# Tuning a minibinder against an Aquimarina HEPN domain-containing protein

The surface covered by this minibinder was a mostly helical face of a HEPN domain-containing protein from Aquimarina, where exposed aromatic and aliphatic side chains lay among serines and lysines. The structures and binding outcomes below were all predicted, with no laboratory measurement behind them.

Target sequence, possibly one domain of the protein: MKILLLIVTFTFSLGDTVRVEDIREAYKTCSESKEKAEQFYELTQKGLQNKGAIYQAYHGAALALKASFSLNPFSKISYFSKAKKMIDESILSEPDNIELRMIRLSIQTNSPKITGYNKNVEEDKDYIFDNIDKVEDEKLKLYIENFIAQSSIFSD

Starting binder: QTAAEEEADLQENIALLRLLKGFIRGLDEPAVLSPEEIEQLRQANRAVDAGEDFDEPIELSEAFDRLKATLRGAFNPGNPDASSSAQ

Co-folded model of the target and the binder:
Amino acid sequence: MKILLLIVTFTFSLGDTVRVEDIREAYKTCSESKEKAEQFYELTQKGLQNKGAIYQAYHGAALALKASFSLNPFSKISYFSKAKKMIDESILSEPDNIELRMIRLSIQTNSPKITGYNKNVEEDKDYIFDNIDKVEDEKLKLYIENFIAQSSIFSD
Amino acid sequence: QTAAEEEADLQENIALLRLLKGFIRGLDEPAVLSPEEIEQLRQANRAVDAGEDFDEPIELSEAFDRLKATLRGAFNPGNPDASSSAQ
């Protein structure tokens, strides 16, 4: 009875399980509208049920996007500060995860200088450049290569 | 989140808002925040931590309207197609 109940409960939770691949796909278009930003926020919030710094970093990116669409300046600051904290803490916990460097680079290059969140741009560019050829997951490697190819950050 | 962590987060956000408000107003130093501004920031922090929406419009001074404009669109992390053509 108890074992069957636990299995059934776990099975019903699988319908709400968020995979990083789902987040990566949504990330491509999340900035296109406030509606897509809200959908990305909800998706990455559910993703926090999973273990791993990657889920924290993508939720941090969603919070940064919420800050950009917020009309209330207190909300803008709160979303931005939490975004920064989550992204930076994710990298501290997994410093060799190239995808986290891509996420931080994406946020810092779009942050106004007056926020001071721009100190790691060259560090993260150098890390990505030095390590992209070592990525074993070919889908992830292509995802990051597409980010590089489409970003003006690397064109100089 | 502990009460000490919540207060530390609030103090960091207060410091940032003082800097931004001072900068937008053309001051050489961080601006002073009113008790009402600090309470609004505390409520925003609590809503964000709870995953609740806190985006109610507030009638604000011109300085805060410029702050909203300064930060508009600044955080577009998503689509690799999103160009950051200026730094």

The binder's first two helices gathered around target Phe74 and Ile77, a loop ran past target Leu71 and Asn72, and the third helix reached toward target Pro112. Each design was made from the best one so far, called the parent. Mutations always refer to the binder.

## 1. Gln40Gly and Asp81Gly

Binder Gln40, in helix 2, rested against target Phe74, while Asp81, in the tail, had no lasting partner. Per the model, the pair probably left recognition of the target intact, and the parent stayed. Gly40 only grazed Phe74, and Gly81 only grazed target Lys28. Contacts appeared elsewhere, including a hydrogen bond from binder Asn79 to target Ser31, so either Gln40 contributed little or its loss was offset.

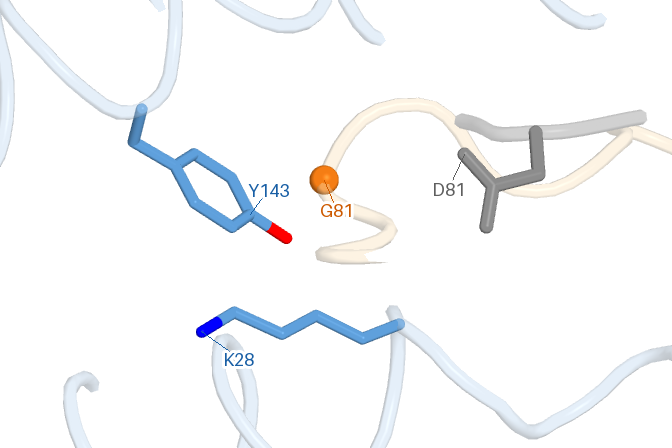
Asp81Gly with target Lys28 and Tyr143, showing the old side chain in gray, the new residue in orange and target residues in blue. In every panel, a dashed line is a polar contact in that particular model; the discussion ignores those that don't recur across predictions.

## 2. Leu17Val, Ala44Tyr and Asp81Asn

Binder Leu17, in helix 1, touched target Phe74 and Ile77. Ala44 met Phe74 from helix 2, and Asp81 was free. Think of this set as a large predicted downgrade to binding; it was dropped. The variant could not be placed reliably on the target. Tyrosine may have crowded a space sized for alanine, or valine may have fallen short of Phe74, but no mutation could be singled out.

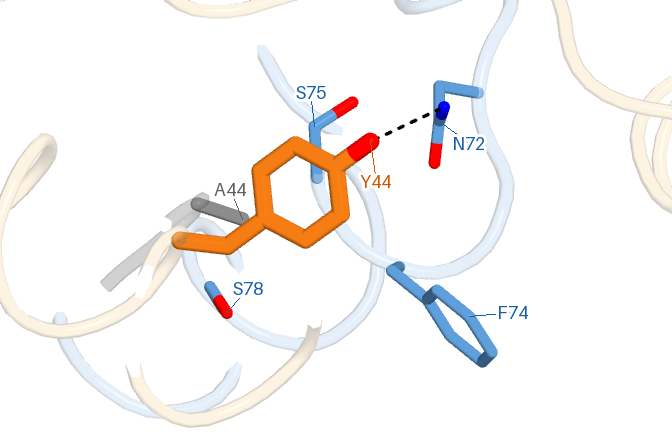
Ala44Tyr with target Asn72, Phe74, Ser75 and Ser78.

## 3. Phe54Tyr, Leu71Met and Gly73Met

The backbone of binder Phe54, in the loop, hydrogen-bonded to target Ser75. In helix 3, Leu71 lay against target Lys76 and Pro112, and Gly73 brushed target Ser68. Relative to the parent, these mutations made a poorer predicted binder and were discarded. Tyr54 kept the backbone bond, Met71 held Lys76 but lost Pro112, and Met73 found no partner. Looser packing along helix 3 was a plausible cause.

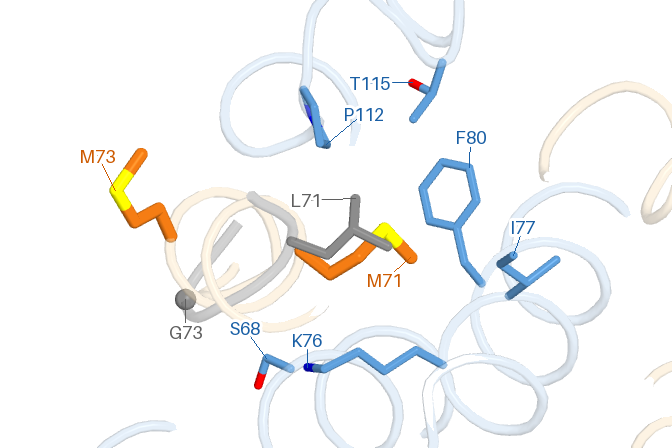
Leu71Met and Gly73Met with target Ser68, Lys76, Phe80 and Pro112 among the surrounding residues.

## 4. Ala15Glu, Gly51Asp and Leu60Asp

Binder Ala15, in helix 1, made no regular contact. Gly51, just past helix 2, skimmed target Tyr41 and Gln45, and Leu60, in helix 3, touched target Pro73. Against the target, this variant was predicted to perform better than the parent, and it became the new parent.

Asp51 hydrogen-bonded to Tyr41 and Gln45, whose side chains can both donate to a carboxylate. Glu15 and Asp60 had no steady partners, while binder Glu12 gained a salt bridge to target Lys85. Asp51 offered the most direct explanation, although it was never tested alone.

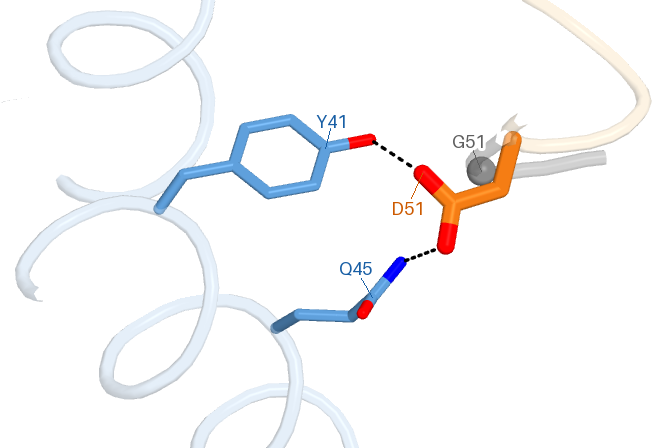
Gly51Asp with target Tyr41 and Gln45.

## 5. Glu12Asn and Leu19Val

In helix 1, binder Glu12 paired with target Lys85, and Leu19 lightly touched target Ile114. The model suggested that these mutations probably preserved recognition of the target, so the parent was retained. Asn12 lost the salt bridge, while Val19 settled against Ile114. The ion pair may have been worth little, as exposed ones often are, or the added packing may have compensated.

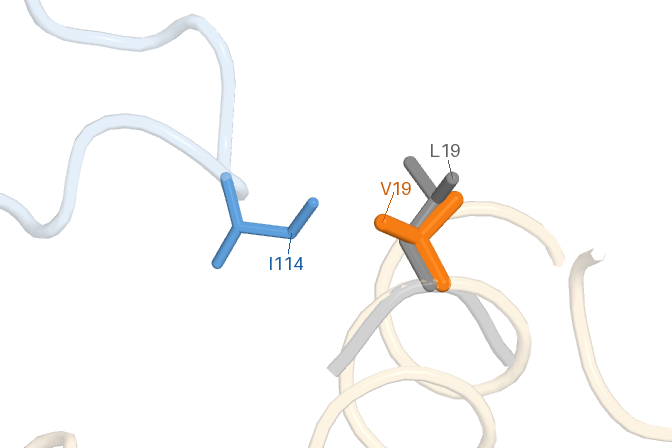
Leu19Val with target Ile114.

## 6. Lys68Arg and Ala74Lys

In helix 3, binder Lys68 only skirted target Leu71 and Lys76, and Ala74 sat against target Pro112. This pair was best read as neutral for predicted binding and was not kept. Arg68 remained just as peripheral, and Lys74 left Pro112 and brushed target Asn110. The Glu12 salt bridge also disappeared, again suggesting that it was dispensable.

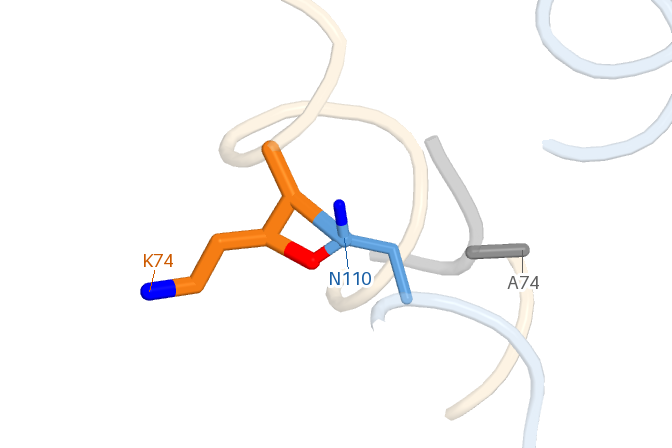
Ala74Lys with target Asn110.

## 7. Glu37Arg, Ala74Val and Pro80Glu

Binder Glu37, in helix 2, leaned on target Phe74, Ala74 on target Pro112, and the tail's Pro80 on target Asn146 and Phe147. Compared with the parent, the result was a far poorer predicted binder, and it was rejected. Arg37 and Val74 kept their partners, but Glu80 made no lasting contact, and binder Asp81 lost target Lys28. Replacing rigid proline may have loosened the tail, though arginine's positive charge near a lysine-rich face could also have hurt.

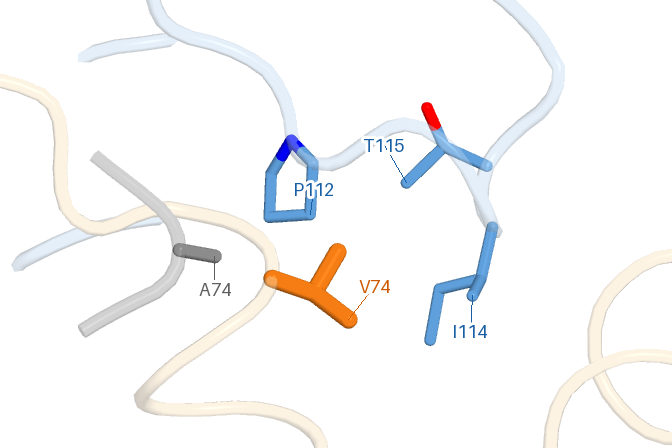
Ala74Val with target Pro112, Ile114 and Thr115.

## 8. Asp55Glu, Lys68Glu and Ala74Leu

Binder Asp55, in the loop, nestled against target Ser70 and Leu71 and hydrogen-bonded to the backbone of target Leu71 and Asn72. Lys68 was marginal, and Ala74 touched target Pro112. In the prediction, this variant performed on par with the parent, which stayed in place.

The binder shifted on the target. Glu55 lost the aspartate's contacts, Glu68 met target Leu71 and Pro73, and Leu74 kept Pro112. New contacts from helix 3 may have balanced the loop's loss.

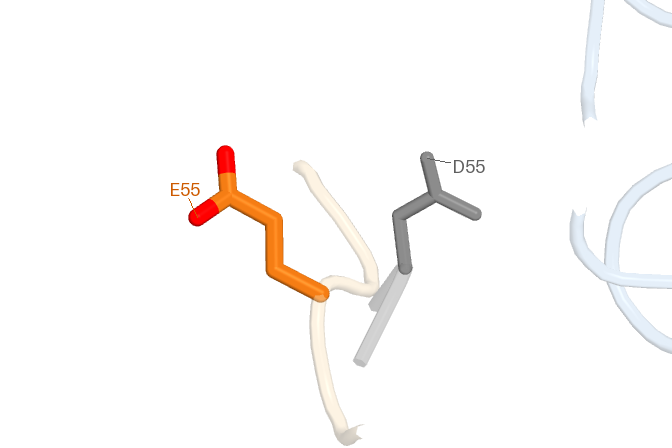
Asp55Glu, with no target residue close enough to be drawn.

## 9. Asn13Leu, Ile58Val and Asp81Asn

Binder Asn13, in helix 1, touched target Ile77 and hydrogen-bonded to target Ser81. The loop's Ile58 covered target Pro73 and Phe74, and Asp81 lay against target Lys28. According to the model, these mutations probably impaired recognition severely, and they were abandoned.

No trustworthy pose emerged. Leucine could not have made Asn13's side-chain hydrogen bond, and valine offered less surface than isoleucine. Asp81Asn had also appeared in design 2, so it remained a suspect, even though glycine had been tolerated there.

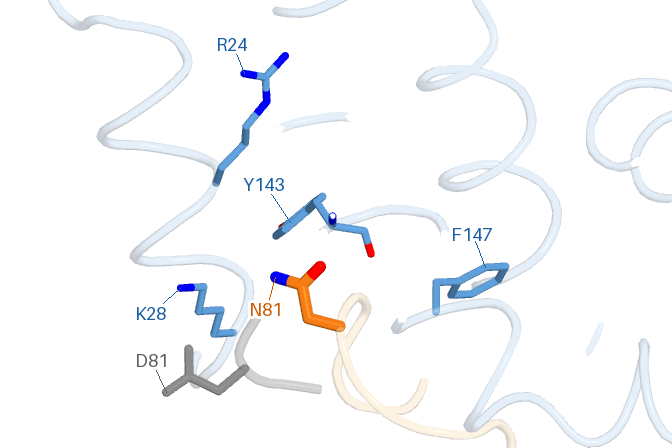
Asp81Asn with target Arg24, Lys28, Tyr143 and Phe147.

## 10. Asp49Ser, Asp55Ala and Ile58Arg

Binder Asp49, in helix 2, formed a salt bridge with target Lys82. Asp55 gripped the target backbone at Leu71 and Asn72, and Ile58 covered target Pro73 and Phe74. Together the mutations amounted to a predicted downgrade, and the parent stood.

Ser49 scarcely reached Lys82, and Ala55 and Arg58 had no steady partners. Binder Phe54 and Glu56 also lost their backbone hydrogen bonds to the target, suggesting that the loop had loosened as a whole.

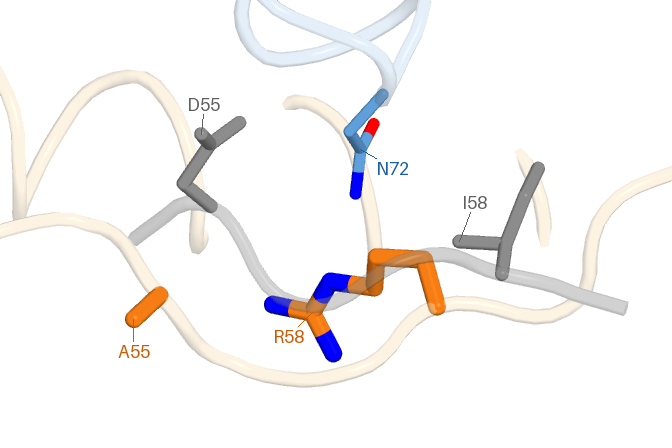
Asp55Ala and Ile58Arg with target Asn72.

## 11. Leu16Ala, Leu41Phe and Phe75His

Binder Leu16, in helix 1, contacted target Ile77, Phe80 and Thr115. Leu41, in helix 2, met target Phe74 and Ile77, and Phe75, in helix 3, touched target Ala64. Relative to the parent, this was a much weaker predicted binder and went no further. The model found no convincing placement. Shrinking one leucine and enlarging the other may have spoiled the fit around Ile77, with the more polar histidine another possible cost.

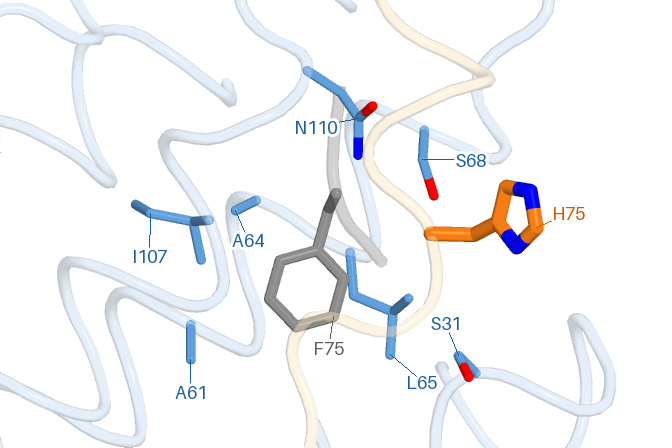
Phe75His with target Ala61, Ala64, Leu65 and Ile107 among the surrounding residues.

## 12. Lys68Phe and Thr70Asn

In helix 3, binder Lys68 had only glancing contact with target Leu71 and Lys76, as did Thr70 with target Pro112. Against the target, this variant was predicted to perform far better than the parent, and it took over that role.

The pose shifted, and Phe68 lodged against target Lys76, Phe80 and Pro112, while Asn70 merely brushed target Asn110. Binder Ser61 gained a hydrogen bond to the backbone of target Leu71. The new ring probably suited a patch made of an aromatic, a proline and a lysine's hydrocarbon stem, though Asn70's share was not separated out.

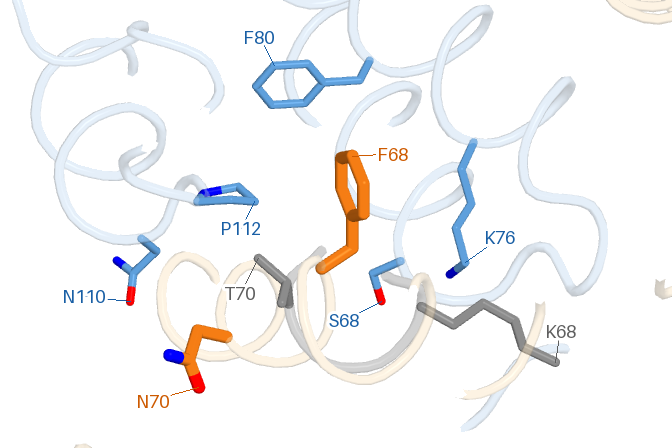
Lys68Phe and Thr70Asn with target Ser68, Lys76, Phe80, Asn110 and Pro112.

## 13. Asp51Arg, Phe68Ile and Leu71Ala

Binder Asp51 hydrogen-bonded to target Tyr41, and Phe68 occupied its new patch. Binder Leu71 now touched target Phe80, Asn110 and Ser111, with a backbone hydrogen bond to Asn110. Per the model, the trio probably damaged recognition badly, and it was set aside.

Arg51 traded Tyr41 for contact with target Gln45, Ile68 retained only target Lys76, and Ala71 hardly reached Asn110. Both smaller residues lost Phe80, which suggested that covering it mattered, although the charge reversal may have contributed.

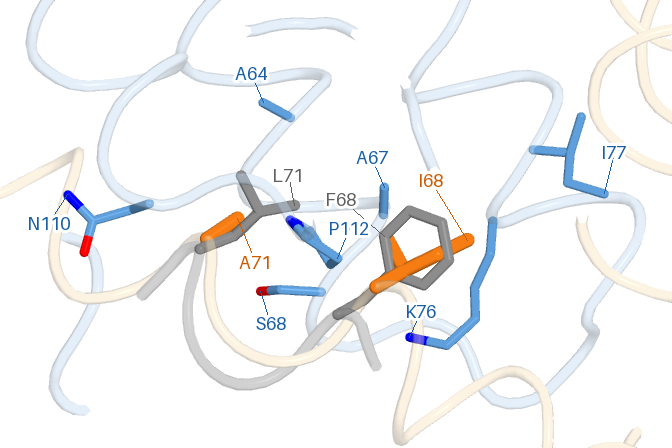
Leu71Ala and Phe68Ile with target Ser68, Lys76, Asn110 and Pro112 among the surrounding residues.

## 14. Asp55Thr, Ser61Ile and Gly78Ala

Binder Asp55 held the target backbone at Leu71 and Asn72 and formed a salt bridge with target Lys34. Ser61, in helix 3, also bonded to that backbone at Leu71, and the tail's Gly78 grazed target Gln150. Think of these as a predicted downgrade to binding; they were not carried forward.

Thr55 barely reached Asn72, Ile61 lay against target Leu71 and Pro73 without the hydrogen bond, and Ala78 changed little. Nonpolar contact apparently did not repay the lost polar interactions.

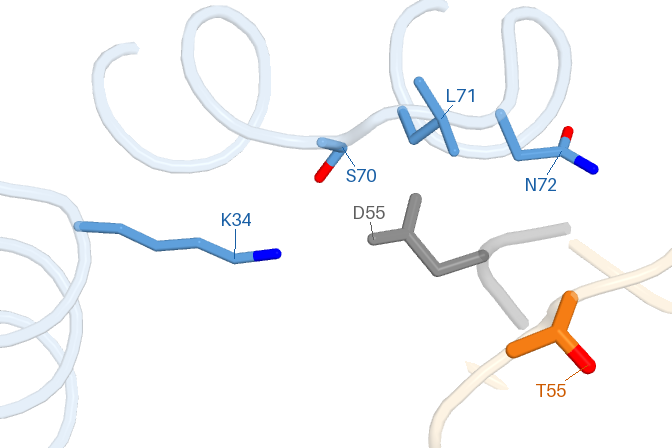
Asp55Thr with target Lys34, Ser70, Leu71 and Asn72.

## 15. Leu71Ile and Phe75Ala

Binder Leu71 sat against target Phe80, Asn110 and Ser111, while Phe75 filled a site lined by target Tyr27, Cys30, Ser31, Ala61, Leu65 and Ile107. Relative to the parent, the pair made an equivalent predicted binder, so the parent remained.

Ile71 kept Phe80 and the backbone bond to Asn110, and it reached target Ala64 and Ser68. Ala75 retained only Tyr27 and Leu65. The contacts did not clearly explain why losing so large a ring cost so little.

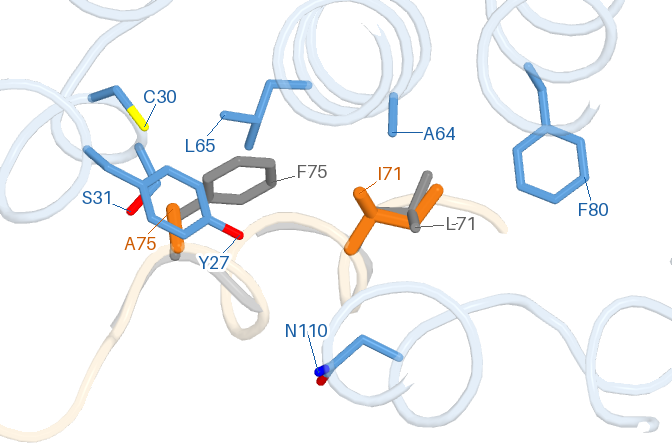
Leu71Ile and Phe75Ala with target Tyr27, Leu65, Phe80 and Asn110 among the surrounding residues.

## What this target wanted from a binder

The best design was design 12, carrying Ala15Glu, Gly51Asp, Leu60Asp, Lys68Phe and Thr70Asn. It was predicted to bind far better than the starting binder, with a confidently modelled interface.

Final binder: QTAAEEEADLQENIELLRLLKGFIRGLDEPAVLSPEEIEQLRQANRAVDADEDFDEPIEDSEAFDRLFANLRGAFNPGNPDASSSAQ

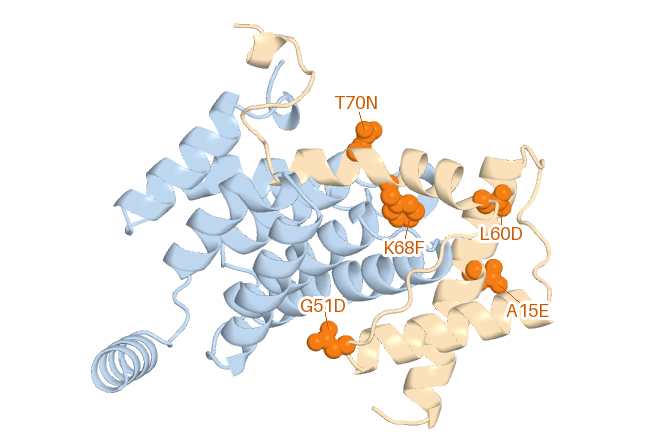
The final complex, with the target in pale blue, the binder in pale orange and the side chains that differ from the start as orange spheres.

The predictions favored a close hydrophobic fit around target Pro73, Phe74 and Ile77, supplied by binder Leu16, Leu17, Leu41, Ile58 and the small Ala44, with Asn13 bonding to target Ser81 alongside. Around target Phe80, they favored an aromatic ring at binder position 68 and leucine or isoleucine at 71.

At the polar edges, they favored binder Asp51 for target Tyr41, Asp49 for target Lys82, and Asp55 and Ser61 for the target backbone around Leu71. Binder positions 12, 19, 40 and 74 looked more forgiving, and 75 accepted alanine alongside Ile71.

The changes to avoid appeared to be resizing the residues around target Phe74 and Ile77, uncovering target Phe80, and removing the acid at binder position 55. Pro80Glu and Asp81Asn in the binder's tail also deserved caution. Since every design combined mutations, these preferences for individual positions remained inferences.